# Binder substitutions against a bacterial PA14 domain-containing protein

The target is a bacterial PA14 domain-containing protein.

Target sequence: MIEWFALDLKGFFSLPADVVPGDYQFAFASDDGAILDLDGKTVLNHDGHHHTTWKCASQPVSLKAGDKLPMRIRYFQGPRVEIALQLFWRSWSQKSKPCDGSSKAQFEIVPAEAFSH

Starting minibinder sequence: QDDRFRNNFFSVEADTPEAIASLLGDLLKAAIEDMGFDLDIDIVLISSEEDGNRVRARIKITIDGEEYDGTAHFNRLKSGRYASQLAIKFDN

Folding the sequences together gives this model.
Amino acid sequence: MIEWFALDLKGFFSLPADVVPGDYQFAFASDDGAILDLDGKTVLNHDGHHHTTWKCASQPVSLKAGDKLPMRIRYFQGPRVEIALQLFWRSWSQKSKPCDGSSKAQFEIVPAEAFSH
Amino acid sequence: QDDRFRNNFFSVEADTPEAIASLLGDLLKAAIEDMGFDLDIDIVLISSEEDGNRVRARIKITIDGEEYDGTAHFNRLKSGRYASQLAIKFDN
Repeated sequence: MIEWFALDLKGFFSLPADVVPGDYQFAFASDDGAILDLDGKTVLNHDGHHHTTWKCASQPVSLKAGDKLPMRIRYFQGPRVEIALQLFWRSWSQKSKPCDGSSKAQFEIVPAEAFSH
Repeated sequence: QDDRFRNNFFSVEADTPEAIASLLGDLLKAAIEDMGFDLDIDIVLISSEEDGNRVRARIKITIDGEEYDGTAHFNRLKSGRYASQLAIKFDN
């Protein structure tokens, strides 16, 4: 059965062509812990042993067309009841909205084309 | 270096919820193979419901011939395609 494993994902983050450049707030929904580094700096630290909970970045990430930022995601999973590693984003202008998966929060999943090796 | 792995074992995209479910099986298998596990994982969509851009899917997960029921959560993109990362919960 699948449990007690860890991922260390290294690659690049690029703004998709149809996404407006600007300041963005990243968030994790993870069970168990997840850590995001962009351009060598920790943007999100949702580390720890927990059920699926949300963590929103306290600082914006400025994204512009043509950027290819080094990215590292570290994830660990203990018990196999739930596996959750989801990276969301929204415009930084929305930072005061709820930090959760509700429709009021208006987080969107980061699309696959933003990630590369 | 295989260009097919633009969607590495972190994220997948597809045109239908059925395809997302199948790719989630591949995604999970690829992720645990790096850890030294050698498990056959297959995921099949049972049903799905959409609420805005969020999709809640009932799935059947088969691991080395043993079947489990569960739930997957993924999203509809503005393009109309679907995107998923790892979000799977087993019923038992």

All structures and effects on binding reported here come from computation, not from experiment.

## 1. Q85F

Binder loop residue Gln85 lies against target Gln86, Leu87 and Ile109 and hydrogen-bonds to the backbone of Leu87 and Val110. If tested, Q85F is expected to come out behind the running best, here the starting design. Phenylalanine adds contact with target Leu85 and Phe115 but cannot make those hydrogen bonds, which probably outweigh the extra packing.

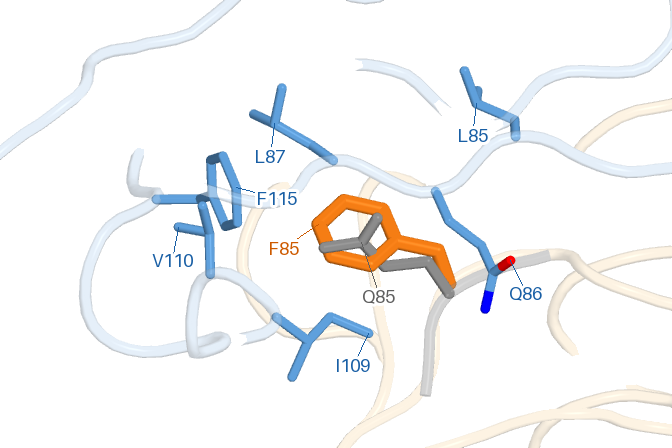
Q85F near target Leu87, Val110 and Phe115, with the old side chain gray, the new one orange and target residues blue. The close-ups each come from a single predicted structure, whose polar contacts are dashed; the text counts only contacts that most of the models share.

## 2. R54Q/L77G

Binder strand residue Arg54 rests on target Gly101 and hydrogen-bonds to its backbone, while binder Leu77 meets target Pro111. Predicted affinity for R54Q/L77G declines from the running best. Gln54 keeps only the hydrogen bond, and Gly77 makes no lasting contact. Lost packing at either site could be responsible.

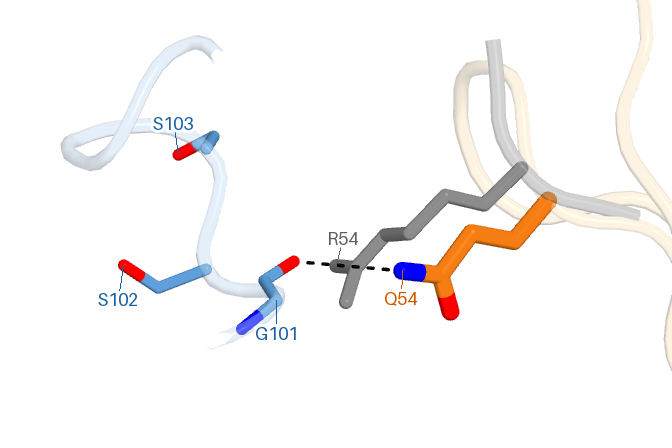
R54Q beside target Gly101, Ser102 and Ser103.

## 3. E13F/Y68L

Binder Glu13 touches target Ala112 and hydrogen-bonds to its backbone, close to the like-charged Glu113. Binder Tyr68 contacts target Met1. E13F/Y68L is predicted to hinder binding. Both new side chains keep their packing partners, but Phe13 gives up the hydrogen bond. That may cost more than removing the charge repulsion gains, although Y68L could also contribute.

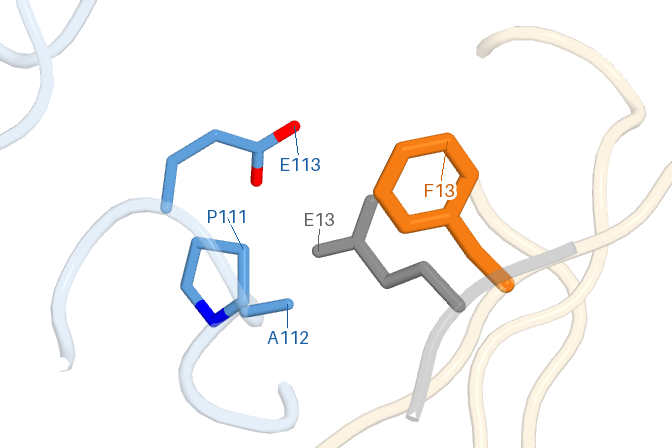
E13F beside target Pro111, Ala112 and Glu113.

## 4. R54F

Binder Arg54, which contacts only target Gly101, is now replaced on its own. With R54F, the complex is predicted to form far more readily, and this variant becomes the running best. Phe54 loses the hydrogen bond but sits against target Trp54 and Phe88 as well as Gly101. The ring likely covers an aromatic patch that arginine leaves unused.

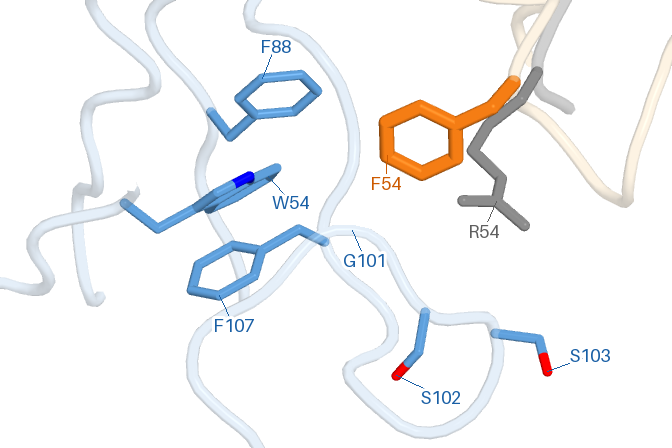
R54F among target Trp54, Phe88, Gly101 and Phe107.

## 5. D2S

Asp2, in a loop at the binder's N-terminus, only grazes target His117. If tested, D2S is expected to come out about level with the running best, and it is not kept. Ser2 has no persistent target contact, suggesting that this position contributes little.

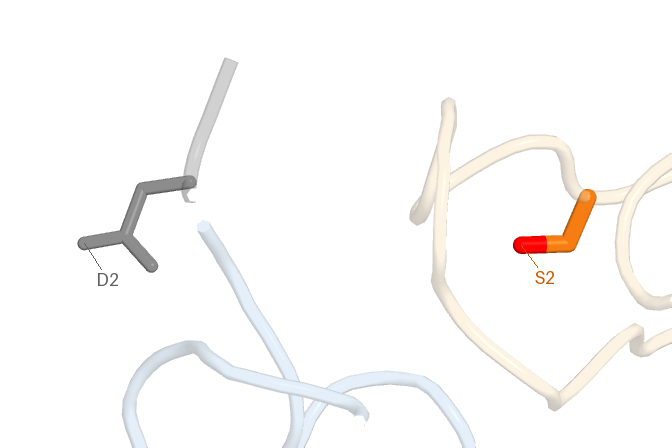
D2S, with the old binder overlaid on the new pose and no target residue near enough to draw.

## 6. N75Q

In the running best, binder strand residue Asn75 lies against target Phe88 and Ile109. Predicted affinity for N75Q falls steeply. Gln75 keeps the same partners, but binder Phe54 loses target Trp54 and binder Phe9 loses target Lys10. The extra methylene may crowd this site and disturb the aromatic packing around Phe54.

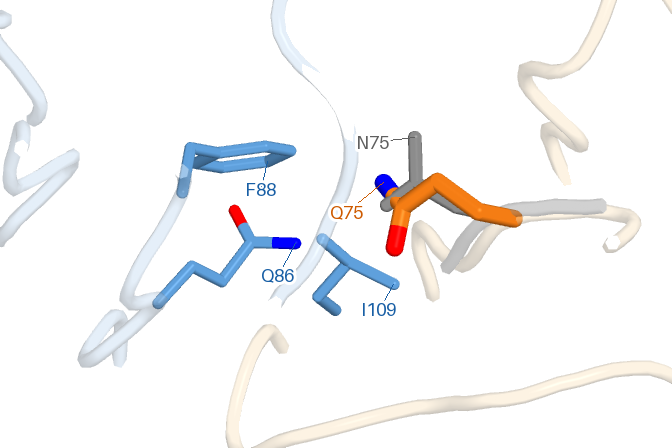
N75Q beside target Gln86, Phe88 and Ile109.

## 7. I41V/F54H

Binder Ile41 brushes target Ile2, and binder Phe54 covers target Trp54, Phe88 and Gly101. I41V/F54H is predicted to hinder binding severely. Val41 has no stable contact, while His54 hydrogen-bonds to the Gly101 backbone and leaves the aromatic patch. The smaller, more polar ring is the likelier cause, though the substitutions are not separated.

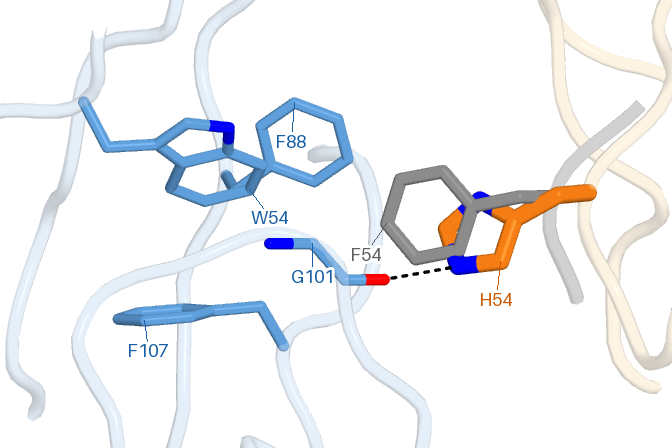
F54H near target Trp54, Phe88 and Gly101.

## 8. L86T

Binder strand residue Leu86 pairs with target Leu85 through a backbone hydrogen bond. With L86T, the modelled complex forms far less readily. Thr86 keeps the pairing and gains target Ile83, while binder Phe9 loses target Met71. These contacts do not readily explain so large a drop. A short, polar side chain may support the paired strand less well than leucine.

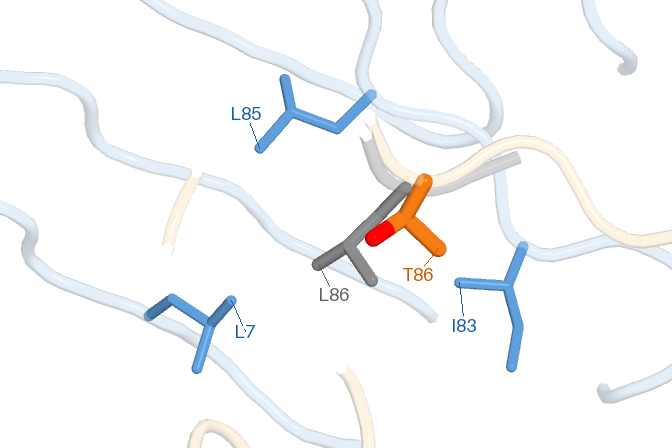
L86T near target Leu7, Ile83 and Leu85.

## 9. Q85M/A87L

Binder Gln85 hydrogen-bonds to the backbone of target Leu87 and Val110, and binder Ala87 rests against target Gln86. If tested, Q85M/A87L is expected to come out far behind the running best. The variant has no reliable pose, so its contacts cannot be read. Methionine's lack of a hydrogen-bond donor or leucine's added bulk could each be to blame.

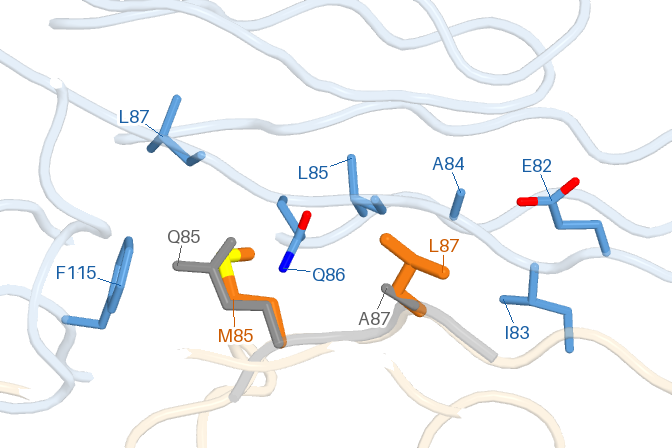
Q85M/A87L beside target residues Glu82 to Leu87 and Phe115.

## 10. F5D/F90L

Binder helix residue Phe5 touches target Leu9, Lys10, Gly11 and His117. Binder Phe90 contacts target Val81 and pairs with its backbone. Predicted affinity for F5D/F90L declines from the running best. Leu90 preserves both interactions, whereas Asp5 holds no steady contact. Replacing a broad hydrophobic ring with a small charged group at position 5 is therefore the more plausible cause.

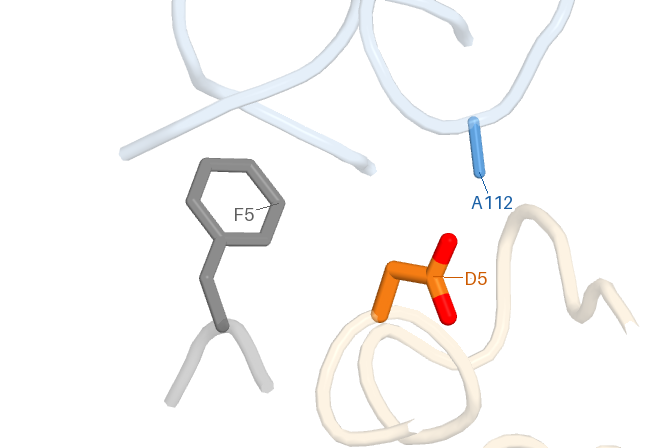
F5D near target Ala112, with the old binder overlaid on the new pose.

## 11. M35L/Q85H

Binder helix residue Met35 contacts target Phe5 and Ala6, while binder Gln85 bridges the backbones of target Leu87 and Val110. M35L/Q85H is predicted to help binding and becomes the running best, retaining R54F.

Leu35 keeps only target Phe5. His85 preserves glutamine's hydrogen bonds and packing and adds packing against target Val110 and Phe115. Imidazole plausibly combines a ring's surface with the polar groups that Phe85 lacks, but neither substitution is tested alone.

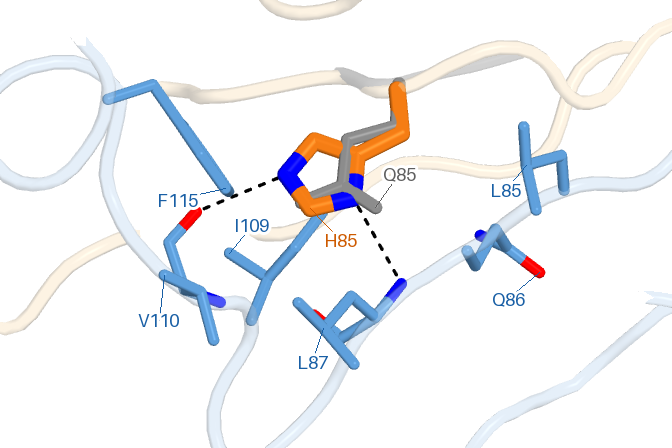
Q85H among target Leu87, Ile109, Val110 and Phe115.

## 12. H85R

Binder His85 sits among target Gln86, Leu87, Ile109, Val110 and Phe115, hydrogen-bonded to the target backbone. With H85R, the complex is predicted to form far less readily, and no dependable pose emerges. Arginine can donate hydrogen bonds but may be too long and too highly charged for this largely hydrophobic site.

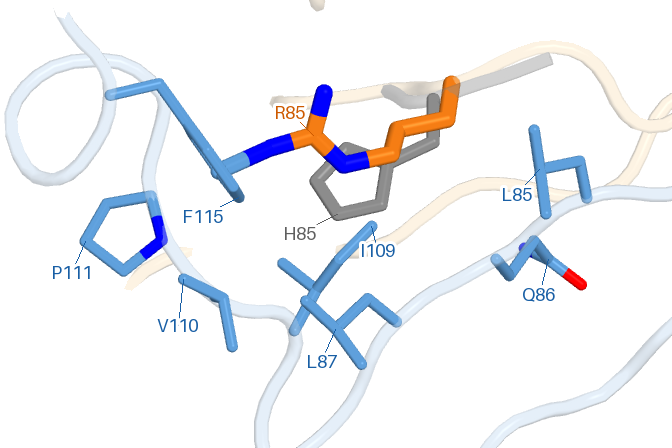
H85R near target Leu87, Val110, Pro111 and Phe115.

## 13. I63Y/I88H

Binder Ile63 only skims target Ile2, and binder Ile88 pairs with the backbone of target Ile83. If tested, I63Y/I88H is expected to come out far behind the running best. The pose is too uncertain to assign contacts. Both substitutions replace a strand-favoring isoleucine with a more polar ring, which might disrupt the binder's own sheet.

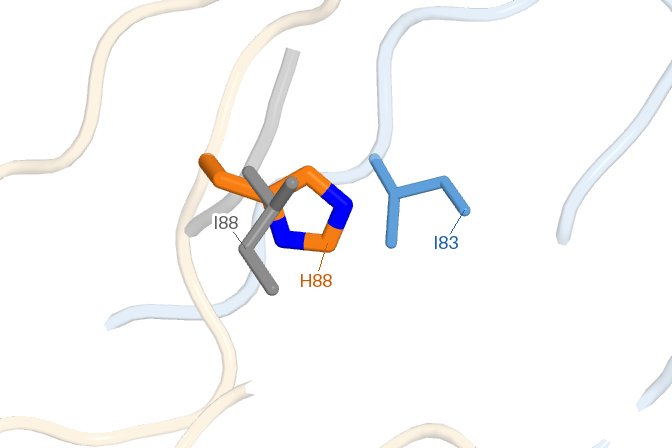
I88H beside target Ile83.

## 14. N7D

Binder helix residue Asn7 makes marginal contact with target His117. Predicted affinity for N7D shows no real departure from the running best, which stays unchanged. Asp7 forms a hydrogen bond to His117, but at the target's C-terminus such a bond may offer little advantage over bonding to water.

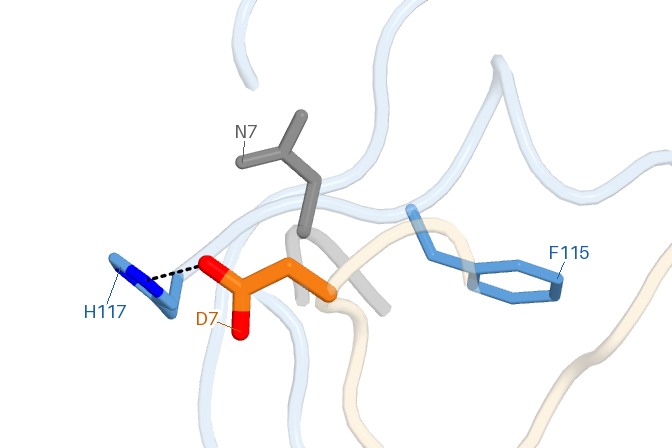
N7D near target Phe115 and His117.

## 15. I32M/A87S

Binder helix residue Ile32 lies on target Ile2 and Phe5, and binder Ala87 on target Gln86. I32M/A87S is predicted to be roughly binding-neutral and is not kept. Met32 retains only target Ile2, Ser87 still meets Gln86, and binder Phe9 loses target Lys10 and Gly11. Both substitutions roughly conserve size, which may explain the tolerance.

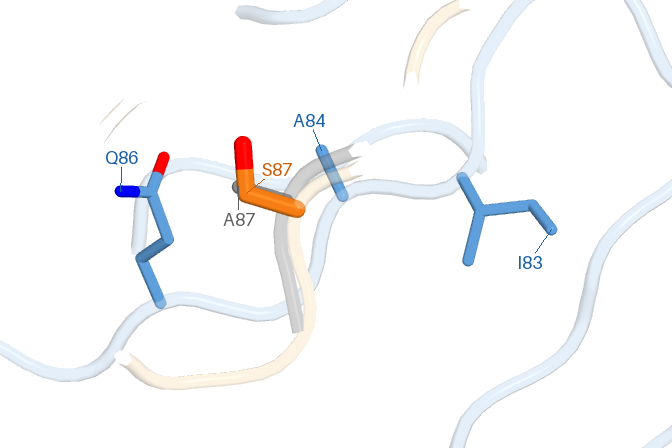
A87S beside target Ile83, Ala84 and Gln86.

## 16. F10L/I32M

Binder loop residue Phe10 contacts target Leu9, Ile73 and Phe115, while binder Ile32 contacts target Ile2 and Phe5. With F10L/I32M, the modelled complex forms about as readily, and the running best stands. Leu10 trades target Ile73 for Leu85, and Met32 keeps both partners. These sites appear to accept more than one hydrophobic shape.

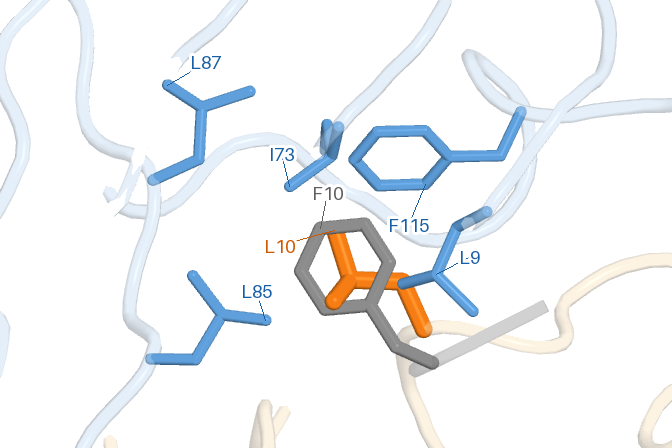
F10L among target Leu9, Ile73, Leu85 and Phe115.

## Final design and what the predictions favor

The best design overall is M35L/R54F/Q85H. It is predicted to bind far better than the starting design, and its interface is modelled with confidence.

Final sequence: QDDRFRNNFFSVEADTPEAIASLLGDLLKAAIEDLGFDLDIDIVLISSEEDGNFVRARIKITIDGEEYDGTAHFNRLKSGRYASHLAIKFDN

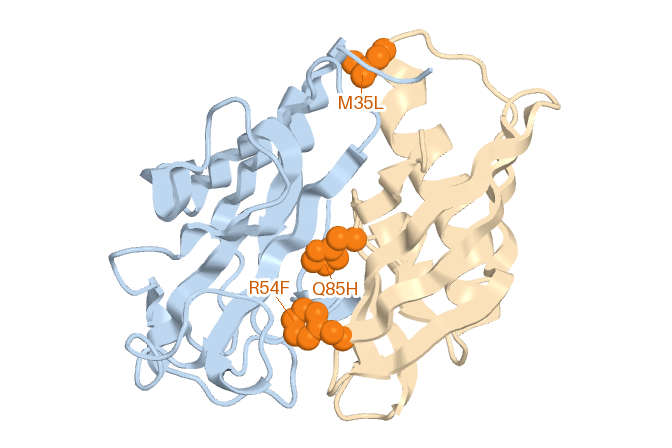
The final complex, with the target pale blue, the binder pale orange and the substituted side chains as orange spheres.

The predictions favor a binder that pairs its strand residues Leu86, Ile88 and Phe90 with the backbones of target Leu85, Ile83 and Val81. Binder position 54 is best served by phenylalanine, which covers target Trp54 and Phe88 and gives the largest predicted gain. Position 85 favors a compact side chain that hydrogen-bonds to the backbone of target Leu87 and Val110, with histidine, introduced alongside Leu35, faring best.

Hydrophobic binder residues at positions 5, 9 and 10 cover the region around target Leu9, and those at 28, 32 and 35 cover target Ile2 and Phe5. Positions 10 and 32 tolerate conservative exchanges, and the polar swaps at 2 and 7 change little.

The predictions argue against lengthening binder Asn75, placing threonine at 86, or putting phenylalanine or arginine at 85. Paired substitutions also suggest, less firmly, avoiding histidine at 54, aspartate at 5, a bulky residue at 87, polar rings at 63 and 88, and loss of the Glu13 hydrogen bond.